User: The target is a DUF3459 domain-containing protein from Lactobacillus delbrueckii: KSTRCYGKCSIYSCNWRIYYFYKKLIALRHQERILTDGSFELLDTADAVMAYHRENAEDKWLVVCNLTGEEQEVFLPDKVKEVLLANGPVPEDLSAAVLPAYVAFLCRVKK

The starting nanobody, numbered sequentially rather than by an antibody scheme, is: DVQLQESGGGSVQAGGSLTLSCTASGLTSPPLMMGWYRQAPGKERELIATIGRRGKIYYKDSVQGRFIITRDNTGDNTKSTVTLQMNRLKPEDTAVYYCNTIIDYSYRRTWGQGTRVTVSS

Co-folded model of the target and the binder:
């Protein structure tokens, strides 16, 4: 009989996906001026989802994070140009999309 | 393969009502998202309403309060039907309406053939 060493995500294990994503995002802030000096806009999303833009003259970047252990619908006007950092699948069209639990990503979007 | 069958369009005078229906068949589980887009002549296709499998609903501002989206699955999860009740129709609602589904996290979209709605003044 195989004894599976916790083959299932626990609440603490699932939260590490978010932690690891933000750890990498913070490291990128040291390298990318858009993440320190670009304009900031927090997007109006449900409490379960955090989303914001960073924008300068050349680029517009989007961060999206599903903070919960449940899938979450998102309705954002953005079209993804390039995924820069992600811990799961990223929809190309965010106008009517569903994010898996604890998925987070950083992407370039159309200005 | 998933197939979409749309029904319910037509012509109506301003202030009238129509109901659009779209059934997705060939499913193994409820789609992540179902909804309706529309496209008027010379304009881009626009999202008007969606409903997720957990029941969360979005409406475009111009239809909120007038349109009602609902969704039902068969008990064996092989079919899902999305319905758009359109009330107090205006000539500006004249368009081809497209059913749309997103089945899973591949985010691949399946589109219906389009249903014409004409609202005369």
């Amino acid at each position: 009989k195989s004894t599976r060493c916790y083959g299932k995500c626990s609440i603490y294990s699932c939260n590490w996906r978010i932690y690891y994503f933000y750890k990498k995002l913070i490291a990128l802030r040291h390298q990318e001026r858009i993440l320190t000096d670009g304009s900031f806009e927090l997007l109006d999303t449900a409490d379960a989802v955090m989303a914001y833009h960073r924008e300068n003259a050349e680029d517009k970047w989007l961060v999206v994070c599903n903070l919960t252990g449940e899938e979450q619908e998102v309705f954002l006007p953005d079209k993804v140009k390039e995924v820069l950092l992600a811990n799961g699948p990223v929809p190309e069209d965010l106008s009517a999309a569903v994010l898996p639990a604890y998925v987070a990503f950083l992407c370039r979007v159309k200005k | 393969d998933v197939q979409l069958q749309e029904s319910g369009g037509g012509s109506v005078q301003a202030g009238g009502s129509l109901t659009l229906s779209c059934t997705a068949s060939g499913l193994t589980s409820p789609p992540l998202m179902m909804g309706w887009y529309r496209q008027a002549p010379g304009k881009e296709r626009e999202l008007i309403a969606t409903i997720g499998r957990r029941g969360k609903i979005y409406y475009k501002d111009s239809v909120q309060g007038r349109f009602i989206i609902t969704r039902d699955n068969t008990g064996d999860n092989t079919k899902s039907t999305v319905t758009l009740q359109m009330n107090r129709l205006k000539p500006e609602d004249t368009a081809v309406y497209y059913c749309n589904t997103i089945i899973d996290y591949s985010y691949r979209r399946t589109w219906g053939q389009g249903t014409r709605v004409t609202v005369s003044s």

All structures and effects here come from computation, not experiment. What does Y58→F in the binder do?

Model: Predicted affinity is essentially unchanged, so the starting design remains the parent, the best so far on which each new design is built. Either ring at this CDR2 position rests against target F75, which suggests that the hydroxyl adds little.

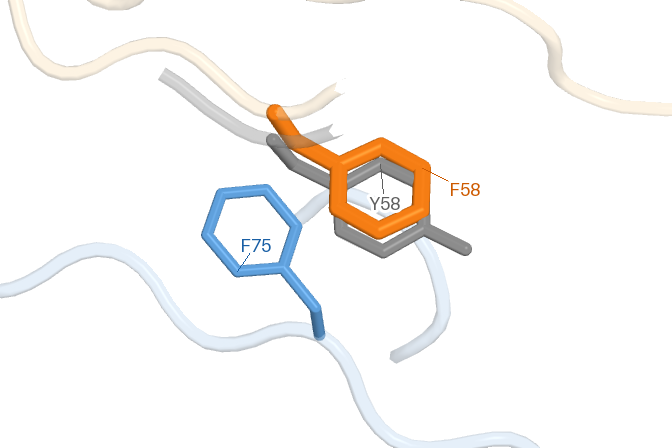
Y58→F beside target F75, with the old side chain gray, the new one orange and the target blue. The close-ups each come from a single predicted structure, whose polar contacts are dashed; a bond that most other predictions lack is treated as absent in the text.

User: What about L32→K in CDR1?

Model: Predicted affinity falls sharply. Binder L32 lies against target V98, and with lysine the nanobody cannot be placed reliably. Putting a charge at a nonpolar contact is a likely cost.

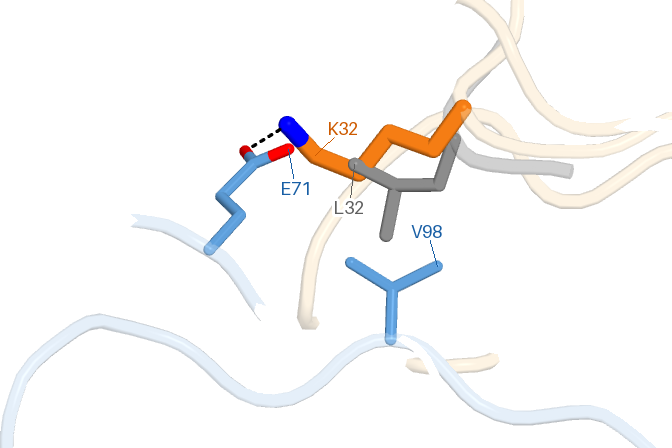
L32→K with target E71 and V98.

User: And L32→F?

Model: This design also ranks far lower, with no dependable binding geometry. Phenylalanine is nonpolar too, so the contact with target V98 seems to depend on leucine's size and shape as well.

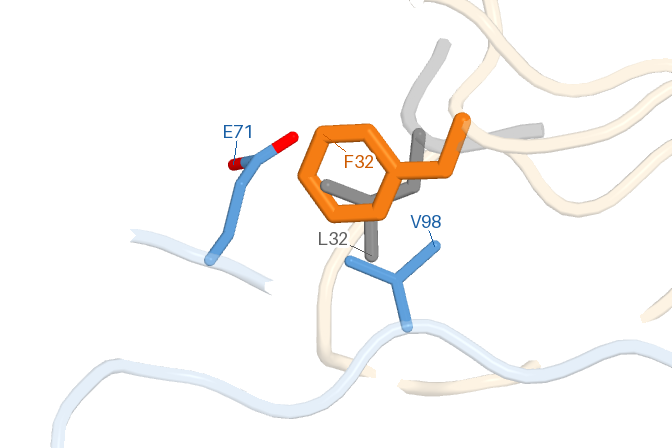
L32→F near target E71 and V98.

User: How does M33→N fare next door?

Model: Predicted affinity is lower. Binder M33 reaches across target E73, F75, A96 and V98, whereas the shorter, polar asparagine only grazes A96, probably leaving this largely nonpolar patch poorly covered. Binder T50 gains a contact with A96, but L47 loses its own, R109 loses its hydrogen bond to the A96 backbone, and R54 stops packing against target E70.

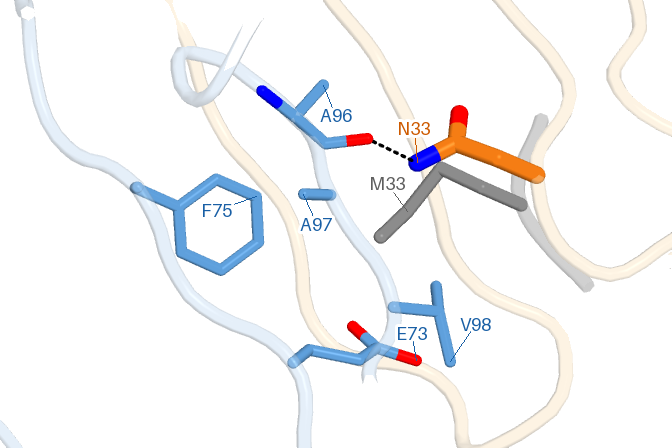
M33→N among target E73, F75, A96 and V98.

User: What if M33→L comes with R109→N in CDR3?

Model: Predicted affinity rises, and this design becomes the parent. Leucine keeps the nonpolar contacts with target A96 and V98 but no longer reaches E73 or F75. Binder N109 gives up arginine's salt bridge to target D93 and hydrogen bond to the A96 backbone, with nothing lasting in their place. These losses do not explain the gain, and neither replacement can be credited alone.

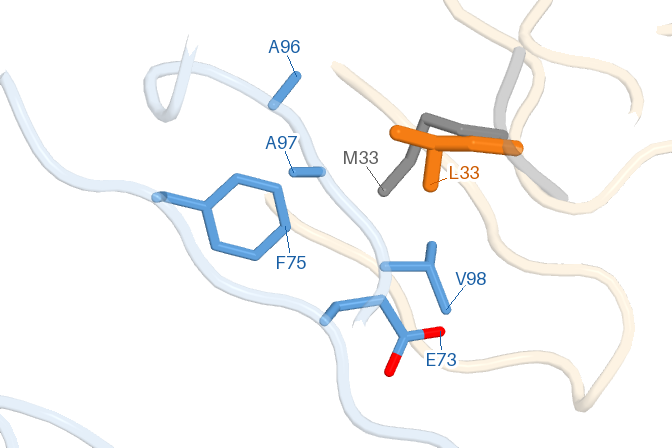
M33→L with target E73, F75, A96 and V98.

User: What does K56→L in CDR2 do to that parent?

Model: The design ranks much lower. Binder K56 lies along target E73, and the leucine version has no trustworthy docked structure. A branched, nonpolar side chain may fit poorly beside that acidic residue.

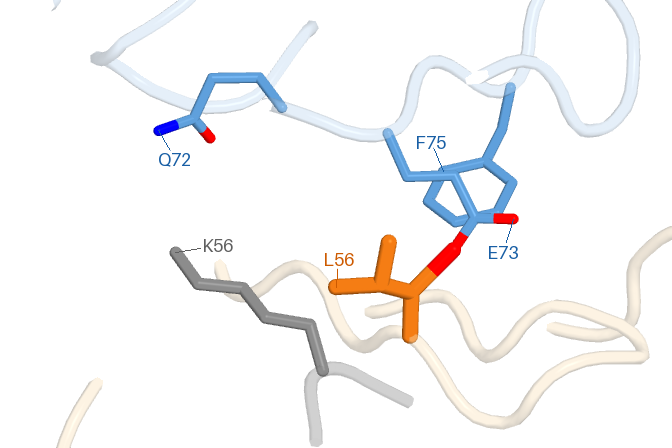
K56→L beside target Q72, E73 and F75.

User: And R53→M in the same loop?

Model: Predicted affinity falls steeply, and the binding mode becomes uncertain. Binder R53 forms a salt bridge with target E71. Methionine is long and flexible but neutral, so the missing charge is the likely cause.

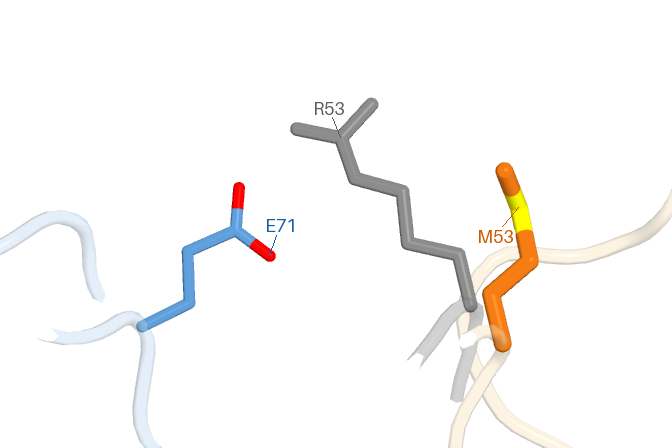
R53→M next to target E71.

User: How about R54→T together with Y105→R?

Model: Predicted affinity is far lower, and no reliable complex emerges. In the parent, R54 touches target E70 and E71, pairing with the charge of E70 and hydrogen-bonding to the E71 backbone. Y105, in CDR3, hydrogen-bonds to E71 and covers target V98, L99 and P100. Threonine lacks arginine's reach and charge, and arginine lacks tyrosine's ring, so either replacement or both could be responsible.

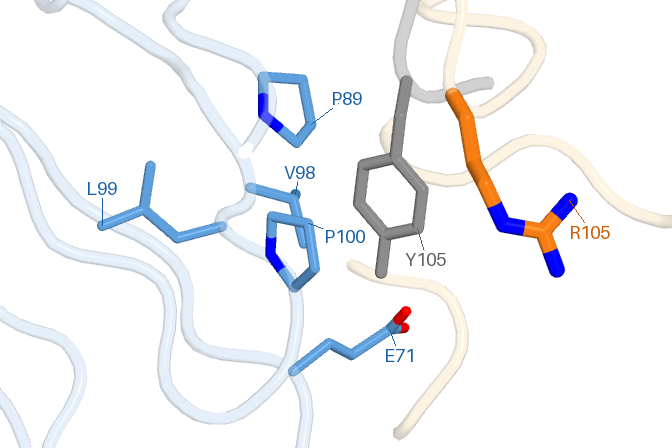
Y105→R laid onto the parent's pose, with target E71, V98, L99 and P100.

User: What happens with G52→A and K56→L together?

Model: The pair ranks far lower, with no convincing placement on the target. Binder G52 only brushes target E73, while K56 rests against it. K56→L already causes a large drop alone, so this says little about alanine at 52.

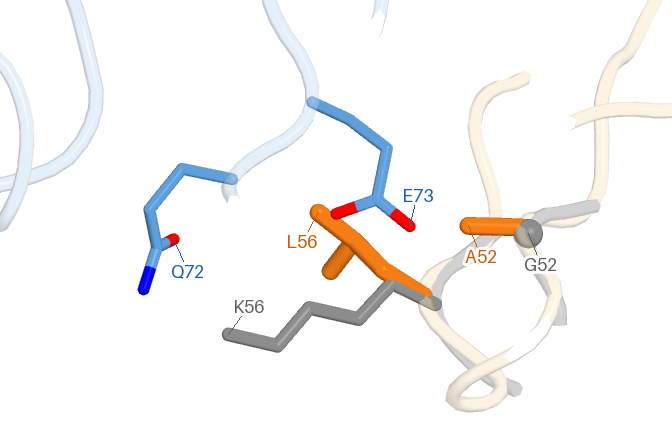
G52→A and K56→L laid onto the parent's pose, near target Q72 and E73.

User: What about Y107→R in CDR3?

Model: Predicted affinity falls a long way. Binder Y107 sits against target P89, V90, P91 and V98 and hydrogen-bonds to the V98 backbone. Arginine's contacts cannot be read from the uncertain structure, but a charged group probably suits this proline and valine surface less well than an aromatic ring.

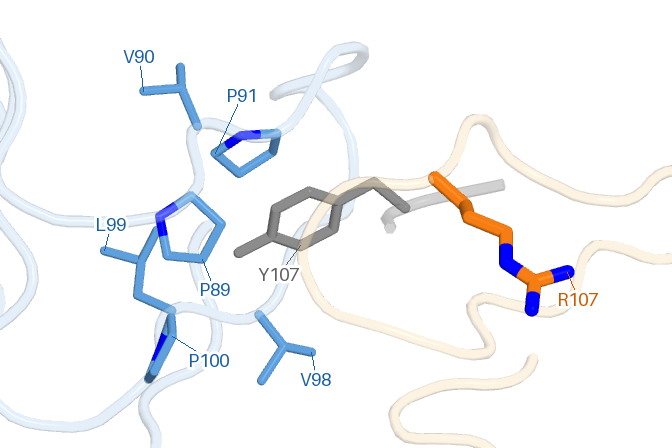
Y107→R with target P89, V90, P91 and V98.

User: Back in CDR1, what does L32→H do?

Model: It ranks far lower, again without a dependable structure. Histidine is both ring-shaped and polar, so the result fits the idea that the spot by target V98 prefers a compact aliphatic side chain.

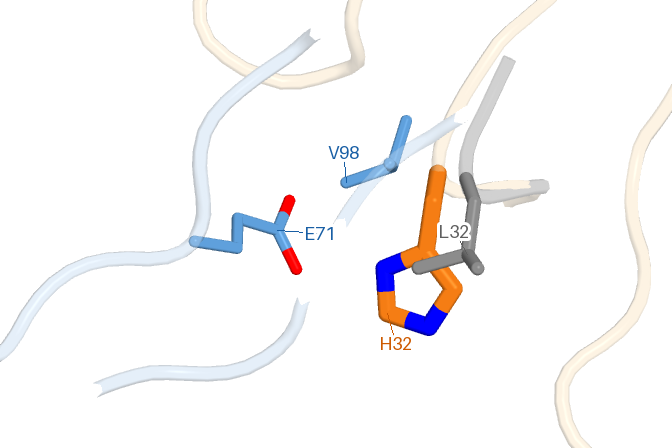
L32→H laid onto the parent's pose, beside target E71 and V98.

User: And Y107→L?

Model: Predicted affinity is much lower, and the nanobody's position is unresolved. Nonpolar character alone appears insufficient at target P89, V90 and P91. Leucine has neither tyrosine's broad face nor a side chain that can hydrogen-bond to the V98 backbone.

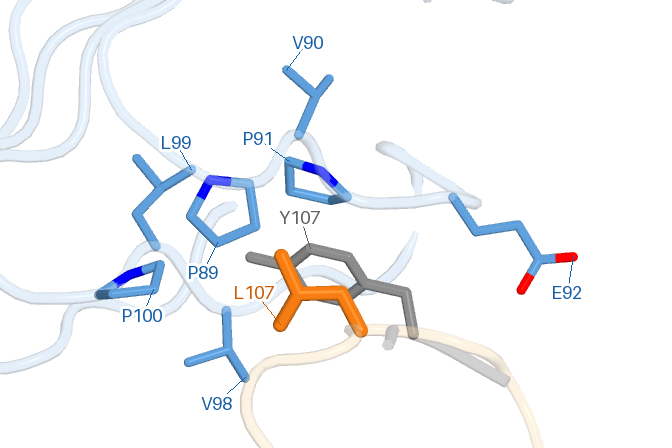
Y107→L near target P89, V90, P91 and V98.

User: What comes of combining L32→K and L33→I?

Model: Predicted affinity falls heavily, leaving no reliable view of the new contacts. Both parent leucines touch target V98, and L33 also meets A96. L32→K is very damaging in the starting design and could account for this result, so isoleucine's effect is unknown.

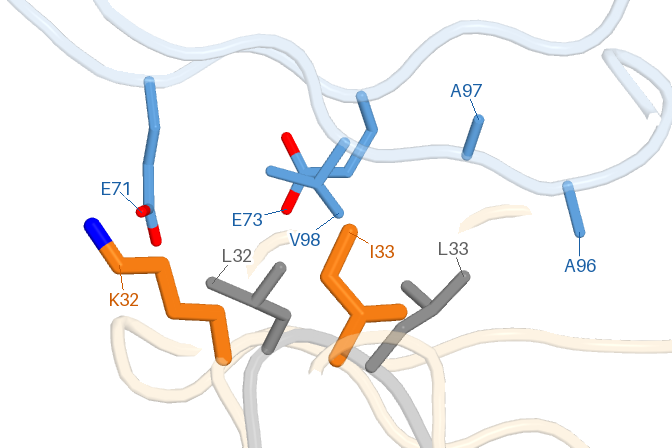
L32→K and L33→I laid onto the parent's pose, with target E71, E73, A96 and V98.

User: How does Y105→G compare?

Model: It ranks lower. Glycine loses tyrosine's hydrogen bond to target E71 and its packing against V98, L99 and P100, which probably explains the decline. The interface also shifts: binder R54 loses its packing and hydrogen bond with E71, and K56 leaves target E73. Binder Y37 gains a hydrogen bond to target S95, binder E44 a salt bridge to target K79, and binder T50 a contact with target F75, but these do not compensate.

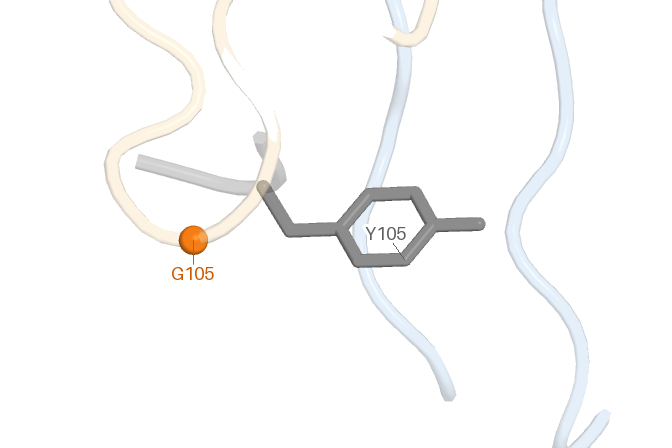
Y105→G, with the parent laid onto the new pose.

User: What about K56→G?

Model: Predicted affinity is higher, making this the new parent. Lysine's packing against target E73 gives way to hydrogen bonds to E73 from the backbones of binder G56, R53 and R54. Binder T50 also meets target A96, while Y107 loses its packing against target V98. Having no side chain plausibly lets the loop settle around E73, which leucine would not allow.

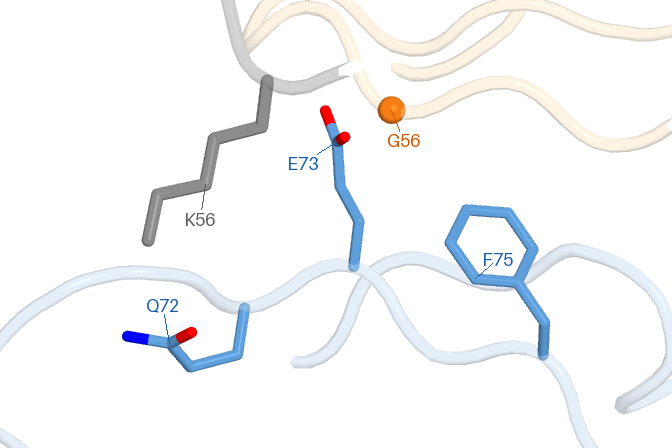
K56→G with target Q72, E73 and F75.

User: And G52→L?

Model: Predicted affinity rises greatly, and the replacement is kept. Where glycine hardly reaches target E73, leucine nestles against E73, F75, A96 and V98, the patch that binder M33 covers in the starting design. Filling this space probably outweighs the loss of binder L33's contact with V98 and of the R53 backbone hydrogen bond to E73.

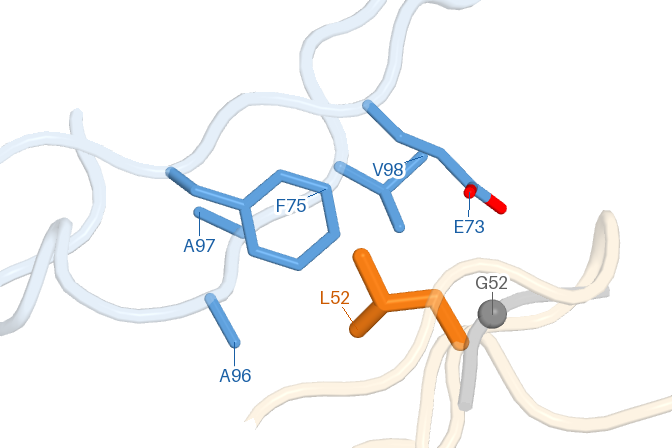
G52→L among target E73, F75, A96 and V98.

User: Which design is best overall?

Model: The one carrying M33→L, G52→L, K56→G and R109→N, which ranks far higher than the start and has a confidently predicted interface: DVQLQESGGGSVQAGGSLTLSCTASGLTSPPLLMGWYRQAPGKERELIATILRRGGIYYKDSVQGRFIITRDNTGDNTKSTVTLQMNRLKPEDTAVYYCNTIIDYSYRNTWGQGTRVTVSS

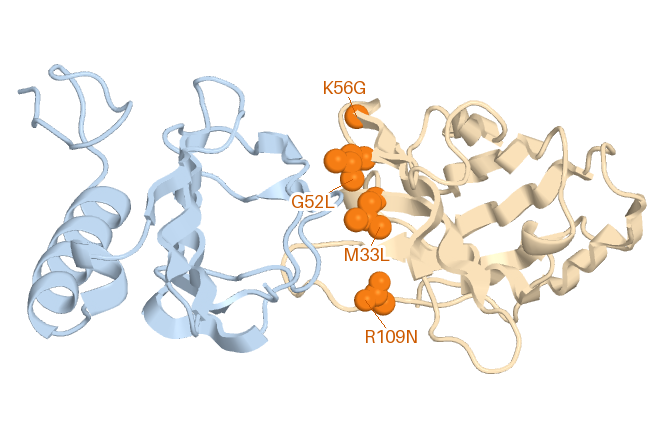
The final complex, with the target pale blue, the binder pale orange and the side chains that differ from the start as orange spheres.

User: What does this target want from a binder?

Model: The predictions favor nonpolar packing around target F75, A96 and V98, with leucines at binder 32 and 52 and an aromatic ring at 58. Along the target's acidic stretch, they favor arginine at binder 53 for E71 and glycine at 56, where the loop backbone bonds to E73. Binder R54 pairs with target E70, though it is never replaced alone. Tyrosine is preferred at binder 105, over target V98 to P100, and at 107, over P89 to P91.

They disfavor charged or ring-shaped side chains at binder 32, asparagine at 33, losing the charge at 53, leucine at 56, and giving up either of those CDR3 tyrosines.